The surface we are covering belongs to GldH, a gliding motility-associated lipoprotein from Aureispira. It is made mostly of loops, with a few strand residues alongside, and it mixes charged side chains, tyrosines and exposed backbone. Our 71-residue minibinder meets it with an N-terminal loop and two helices.

Here is the target, possibly one domain of the protein: MPKTTIKTPQIKTKLNSCSRLFLQWATVFVLCLNLFSCGSVYDETVVIETGTWTSANSIEFEFIIQDTSKLYNIFIEVNHQVDYAYQNIYCLVETFELESRIREESCSLELADSKGNWKSKNCNATDCTRKIPFIIRTQFNREGSHKIIFKQNTREANLEGINSLRLFIETAD

And here is the starting binder: QKSPFDRVDENPELYERYKQEMAAKRREFRRKMREWEARYAKGEATEEEADRLAAEFHEFKKRLIAELASQ

Predicted starting complex, target first:
């Protein structure tokens, strides 16, 4: 009877080593999944099909806040044509919590500097994408449905040269 | 101090002149870009040509703002 063959602890060691490696990789994978899922809360783009944003056409973003103890960063991205005639977009902005309007304010989405140079560093021959920190390190008062509504409030009833608005929300911590 | 564009924007006569000049230039720019796009699809144009058209429009806008603001 060969007494040495059954004492191959390498098989048990290999099984133990494989189990530890599997647990290590599973732990890394779970941590990676948590990292990916903790950042972005909302990311939506509203396309202005004609490139003309009318004063009667509001642009609406609706999102869910699940944790009011966190801080959030809110960005607005404007894609504008290179032949956009102005330096900014004057907007009226309404914010809703659970169907109640909690804020109405004027803002200016700045696209060019005082010399007329585009602020965007992401331009091609036809358009520029301008990312604007809209509200940084903010806290929401209520869990649930929220809306932010943008109405252009320029002197142009038909504001030409705006292709899209994107709202992007992430946790700040 | 107000920017050059703010001075144009706040004066109704300058603002209307700005709008008229920009509307004409934007039509010209869009025509040139459509012509370039057609040539580009045939391999008869370059991306550098499109960049130059965009730069020419941008320089026109800046000059117009400066000219009107100086009045």
């Amino acid at each position: 009877m060969p007494k040495t063959t059954i004492k191959t602890p390498q098989i048990k060691t290999k099984l133990n080593s494989c189990s530890r490696l599997f647990l290590q990789w599973a732990t890394v994978f779970v941590l990676c999944l948590n990292l990916f899922s903790c950042g972005s809360v909302y990311d939506e783009t509203v396309v202005i099909e004609t490139g003309t944003w009318t004063s009667a056409n509001s642009i609406e973003f609706e999102f869910i806040i699940q944790d009011t103890s966190k801080l959030y960063n809110i960005f607005i991205e404007v894609n504008h044509q290179v032949d956009y005639a102005y330096q900014n977009i004057y907007c009226l902005v309404e914010t809703f919590e659970l169907e109640s309007r909690i804020r109405e304010e004027s803002c200016s989405l700045e696209l060019a500097d005082s010399k007329g140079n585009w602020k965007s560093k992401n331009c091609n021959a036809t358009d520029c994408t301008r990312k604007i920190p809209f509200i940084i390190r903010t806290q929401f008062n209520r869990e649930g449905s929220h809306k932010i509504i943008f109405k252009q409030n320029t002197r142009e009833a038909n504001l030409e040269g705006i292709n899209s608005l994107r709202l992007f929300i992430e946790t700040a911590d | 101090q107000k920017s050059p564009f703010d001075r144009v924007d706040e004066n109704p006569e300058l603002y209307e002149r700005y709008k008229q000049e920009m509307a004409a230039k934007r039509r010209e720019f869009r025509r040139k870009m459509r012509e370039w796009e057609a040539r580009y699809a045939k391999g008869e144009a370059t991306e550098e040509e499109a960049d130059r058209l965009a730069a020419e429009f941008h320089e026109f806008k800046k000059r117009l703002i400066a000219e009107l603001a100086s009045q």

All structures and outcomes are computed, not measured, so the effects on binding may be mistaken. Each round mutates the working design, our best so far, and is compared with it.

## Round 1: F5M/D9N

Carrying F5M/D9N in its loop, the binder is predicted to bind worse than the starting design. M5 keeps phenylalanine's contact with target Q87 and adds Y86. Neutral N9 still hydrogen-bonds to target R155 but gives up the salt bridge. Either mutation could be responsible.

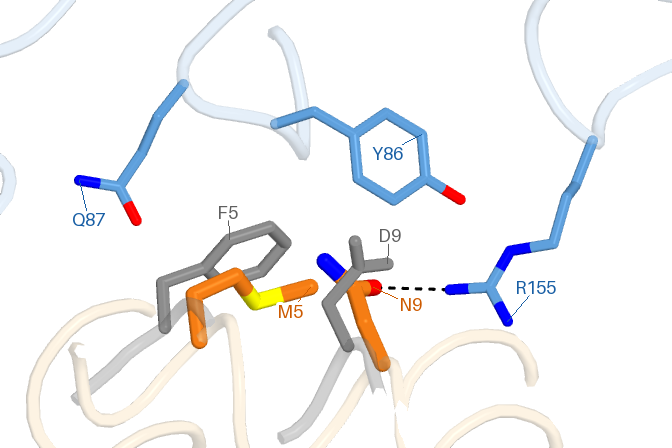
F5M/D9N near target Y86, Q87 and R155, with old side chains gray, new ones orange and target residues blue. Throughout, dashed lines are the polar contacts of just the one model drawn; the text counts only contacts that most of the models share.

## Round 2: A50L/F57Q

For A50L/F57Q, in helix 2, predicted affinity is far lower. Before, A50 grazes target A125 and F57 rests against target D83. The variant has no reliable pose, so we cannot separate added bulk from the lost ring.

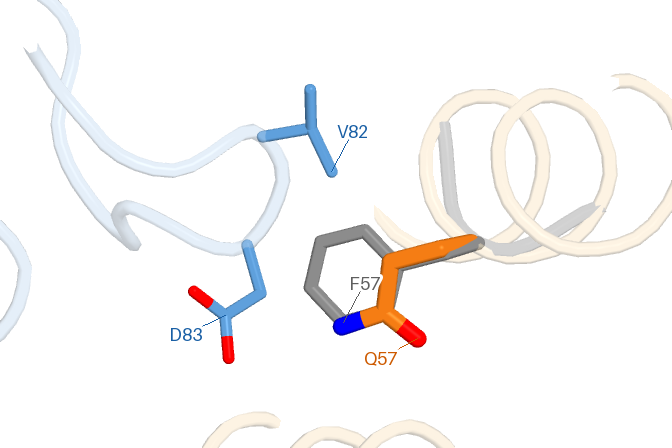
F57Q near target V82 and D83, with the variant laid onto the earlier pose.

## Round 3: A50V

The affinity computed for A50V trails the working design's badly. Again no convincing pose emerges. Alanine's contact with target A125 is marginal, but perhaps this spot needs its small size or its preference for helices.

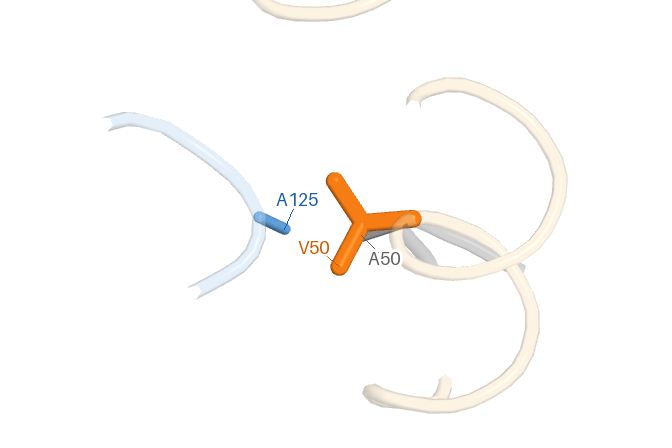
A50V beside target A125.

## Round 4: Y15F

Modelled engagement of the target wanes with Y15F. This helix 1 ring still lies against target Y86 and R155, but without its hydroxyl it cannot hydrogen-bond to E156. That bond appears to matter.

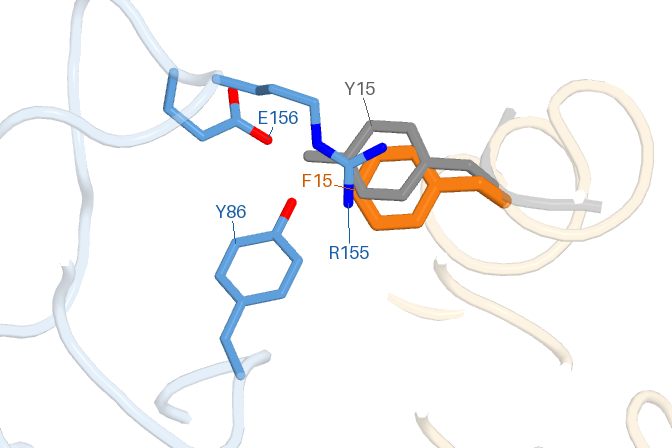
Y15F with target Y86, R155 and E156.

## Round 5: E10P

Carrying E10P, the binder is predicted to bind far better, and this becomes our working design. Neither residue steadily contacts the target from this loop position. The pose shifts: binder K61 gains contact with target G116, while S3 leaves target S114 and D9 loses its bonds to target R155. Proline may stiffen the loop favorably, though the contacts alone don't explain the gain.

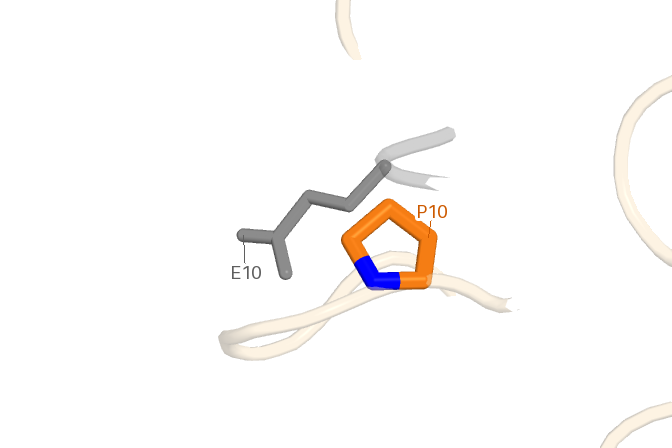
E10P, with no target residue close enough to draw.

## Round 6: K2R

With K2R, predicted affinity is similar, so we keep lysine. It only skims the target, whereas arginine makes backbone hydrogen bonds with target Q87 and N88, touches Y90 and forms a salt bridge with E110. Ordering a flexible chain end may cost what those contacts earn.

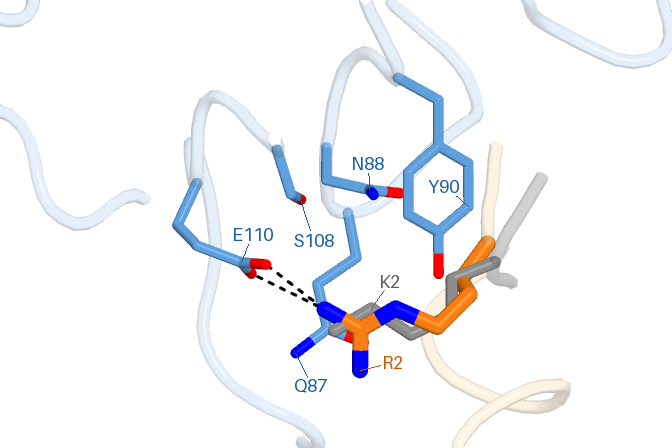
K2R with target Q87, N88, Y90 and E110.

## Round 7: A54S/I65M

The affinity expected from A54S/I65M falls far short of the working design's. In helix 2, S54 retains alanine's contact with target A125, and M65 settles against target Q87 and G116, where isoleucine makes little contact. Binder K61 swaps G116 for the backbone of target Y84 and Y86. Nothing here clearly explains the drop or singles out one mutation.

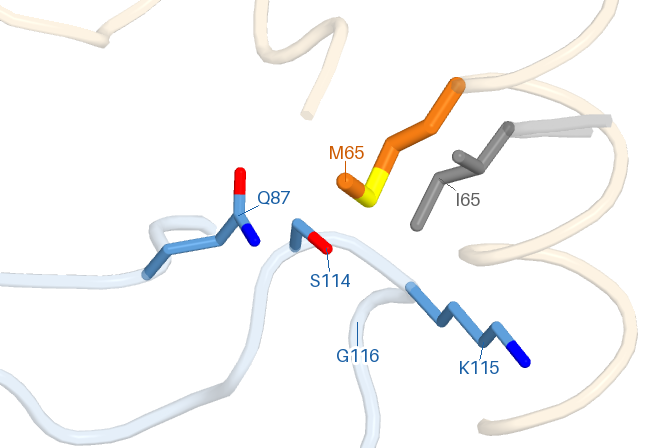
I65M near target Q87, K115 and G116.

## Round 8: Y18K

Modelled engagement wanes sharply with Y18K, and no dependable pose remains. In helix 1, tyrosine hydrogen-bonds to the backbone of target A85. A flexible, charged lysine is probably a poor substitute for a hydroxyl held on a rigid ring.

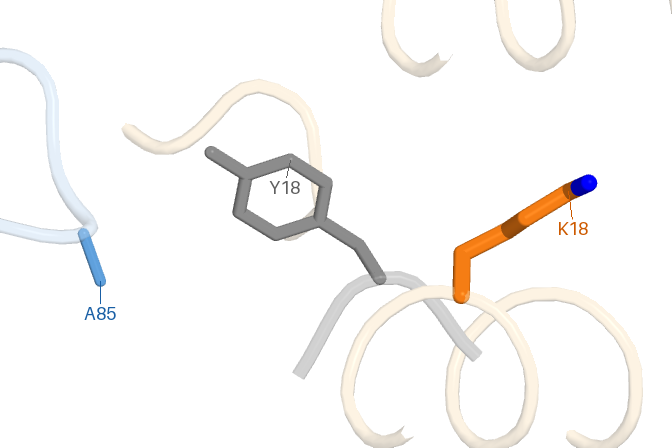
Y18K beside target A85.

## Round 9: R26F

Carrying R26F, the binder is predicted to bind far worse, with its placement uncertain. From helix 1, arginine forms a salt bridge with target D83 and hydrogen-bonds to the backbone of D83 and E160. Phenylalanine can do neither, which likely leaves this acidic patch poorly matched.

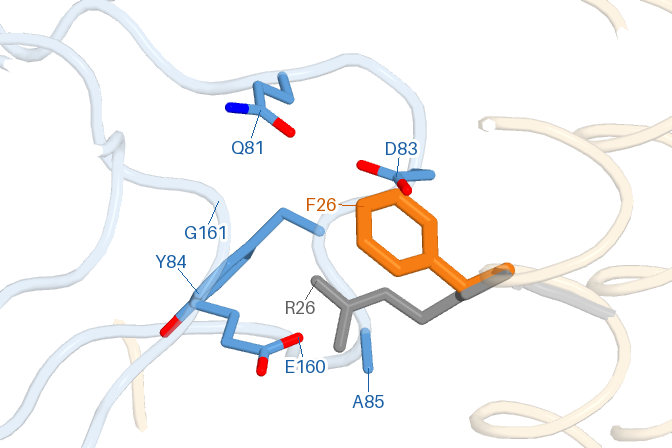
R26F near target D83, A85 and E160, with the variant laid onto the earlier pose.

## Round 10: M22W

For M22W, in helix 1, computed affinity is far lower. Both side chains rest on target A85. Elsewhere, binder S3 and R30 gain contacts, while K62 loses its hydrogen bond to target N117. The bulky ring may be nudging the helices out of place.

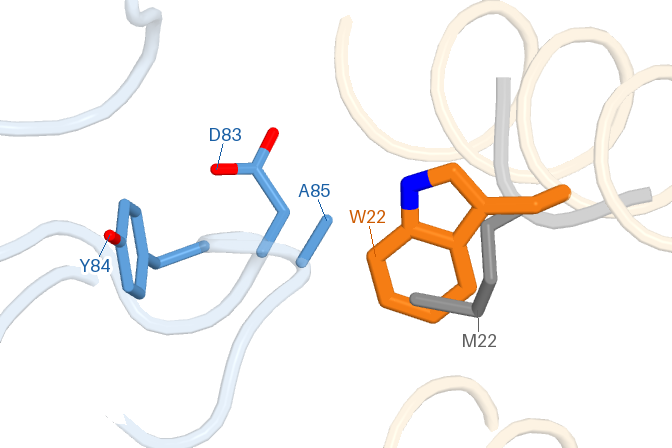
M22W with target D83, Y84 and A85.

## Round 11: F5I/R26I

The predicted affinity of F5I/R26I trails the working design's by a wide margin. I5 lies against target Y86 and Q87, where F5 only brushes S114. I26 still touches target D83 but loses arginine's salt bridge and hydrogen bonds. Round 9 makes that loss the likelier cause, though it isn't isolated here.

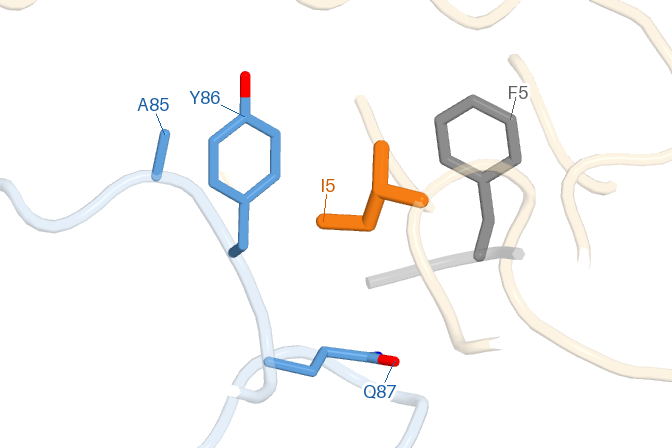
F5I near target A85, Y86 and Q87, with the old binder laid onto the new pose.

## Round 12: R7Q

Modelled engagement intensifies with R7Q, which we carry forward. Arginine has no steady partner, but glutamine nestles against target Y86 and T154, and binder F5 gains a backbone-to-backbone hydrogen bond with target Q87. A shorter, neutral side chain may let the loop settle near the positive target R155.

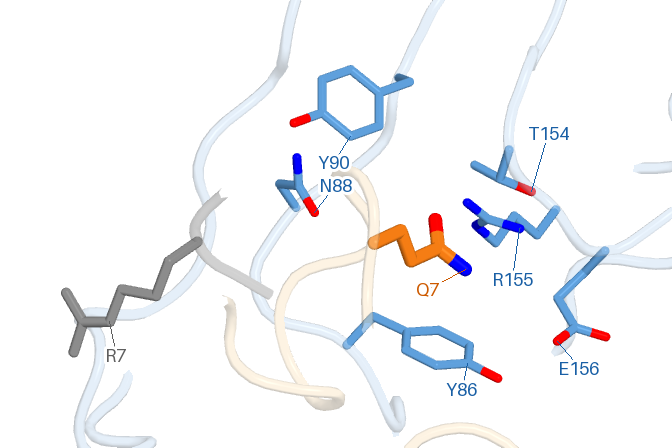
R7Q near target Y86, T154 and R155, with the old binder laid onto the new pose.

## Round 13: K19E/K62A

Carrying K19E/K62A, the binder is expected to bind far worse, and it finds no reliable pose. In helix 1, K19 pairs with target E156, which glutamate would likely repel. In helix 2, K62 touches target G116 and hydrogen-bonds to N117, a bond alanine's side chain cannot make. Both changes could contribute.

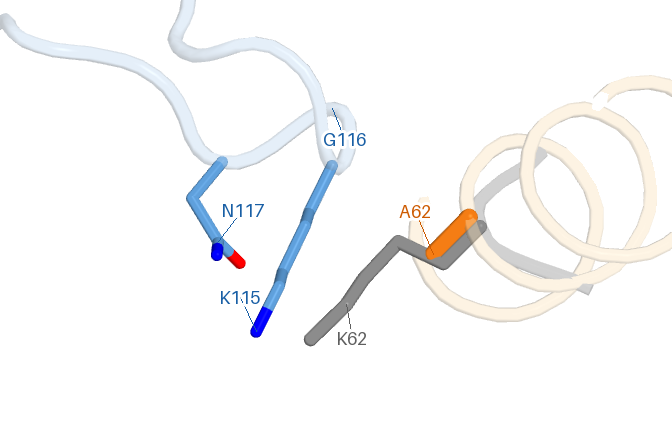
K62A near target K115, G116 and N117, with the variant laid onto the earlier pose.

## Round 14: Y18K

For Y18K in the current working design, predicted affinity is again far lower, and the pose unresolved. Here tyrosine also lies against target A85 and Y86, so lysine forfeits ring packing as well as the hydrogen bond to A85.

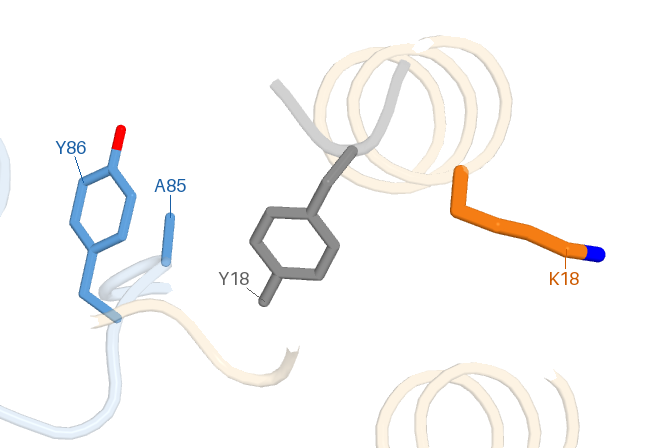
Y18K with target A85 and Y86.

## Round 15: K19R

The affinity computed for K19R about equals the working design's, so lysine stays. Arginine preserves the salt bridge to target E156, although binder R26 loses one to target E160. Either positive side chain seems to serve.

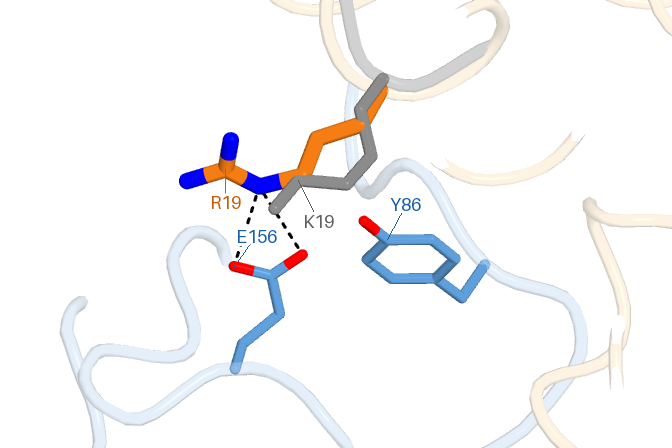
K19R with target Y86 and E156.

## Round 16: Q7S/A50S

Modelled engagement falls steeply with Q7S/A50S. S7 keeps the contacts with target Y86 and T154 and adds hydrogen bonds to N88 and R155. S50, like alanine, just grazes target A125, and binder Y18 slips off target Y86. Earlier rounds cast suspicion on position 50, but we cannot separate the two.

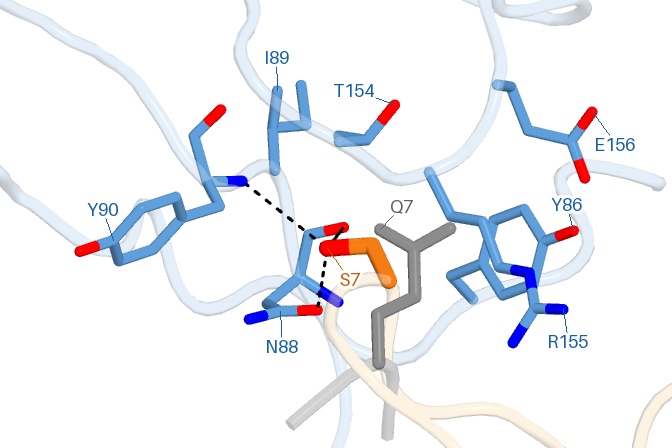
Q7S with target Y86, N88, T154 and R155.

## Round 17: Q7G

Carrying Q7G, the binder is predicted to bind worse. Glycine loses the packing on target Y86 and T154, and binder F5 lets go of target Y86 and Q87. Binder Q1 and K2 move in, apparently without compensating. Glutamine probably helps seat this loop.

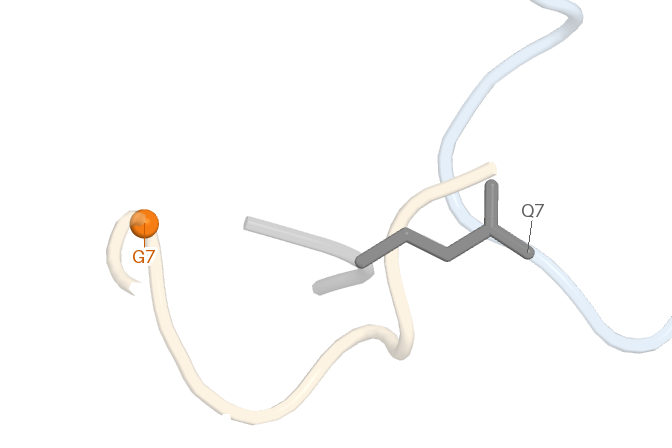
Q7G, with the old binder laid onto the new pose and no target residue close enough to draw.

## Round 18: V8G/H58N

For V8G/H58N, predicted affinity is higher, and we keep both mutations. In the loop, position 8 trades packing on target Y90 for a backbone hydrogen bond to R155, perhaps through glycine's flexibility. In helix 2, histidine skims target G116, N117 and W118, and asparagine only G116. The credit belongs to the pair.

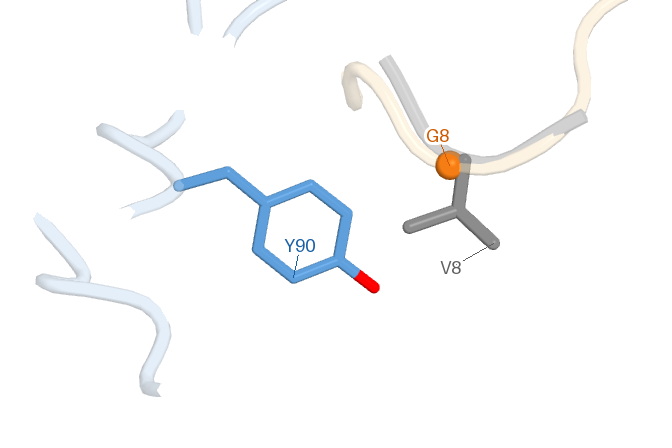
V8G beside target Y90.

## What this target wants

That last design is the best overall. It carries R7Q/V8G/E10P/H58N and is predicted to bind far better than the start, with a confidently modelled interface.

Its sequence is: QKSPFDQGDPNPELYERYKQEMAAKRREFRRKMREWEARYAKGEATEEEADRLAAEFNEFKKRLIAELASQ

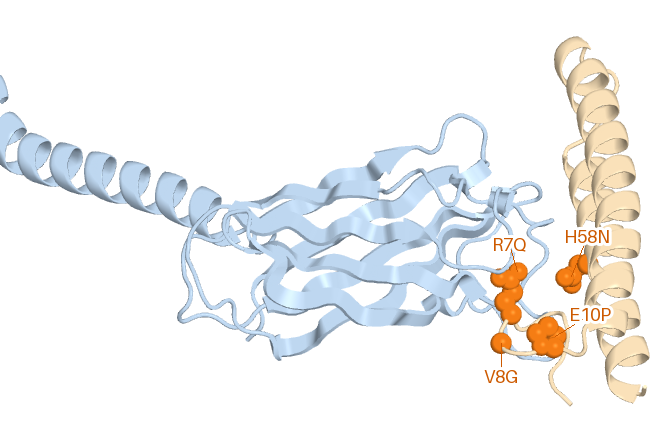
The final complex, with the target pale blue, the binder pale orange and side chains that differ from the start as orange spheres.

The predictions favor a binder loop that lies close along target Y86, Q87, N88, T154 and R155, using aromatic F5, neutral Q7, flexible G8 and rigid P10.

On helix 1, they favor tyrosines at 15 and 18, whose hydroxyls reach target E156 and the A85 backbone. They also favor positive charge facing the target's acids: lysine or arginine at 19 for E156, and arginine at 26 for D83, supported by R30, which goes untested. On helix 2, they favor keeping alanines at 50 and 54 near target A125, F57 against D83, and K61 and K62 by G116 and N117, though the evidence there is mostly indirect.

They argue against tryptophan in place of M22, lysine at 18, hydrophobic replacements at 26 and, less directly, negative charge at 19. And they caution us that extra contacts alone need not improve predicted binding.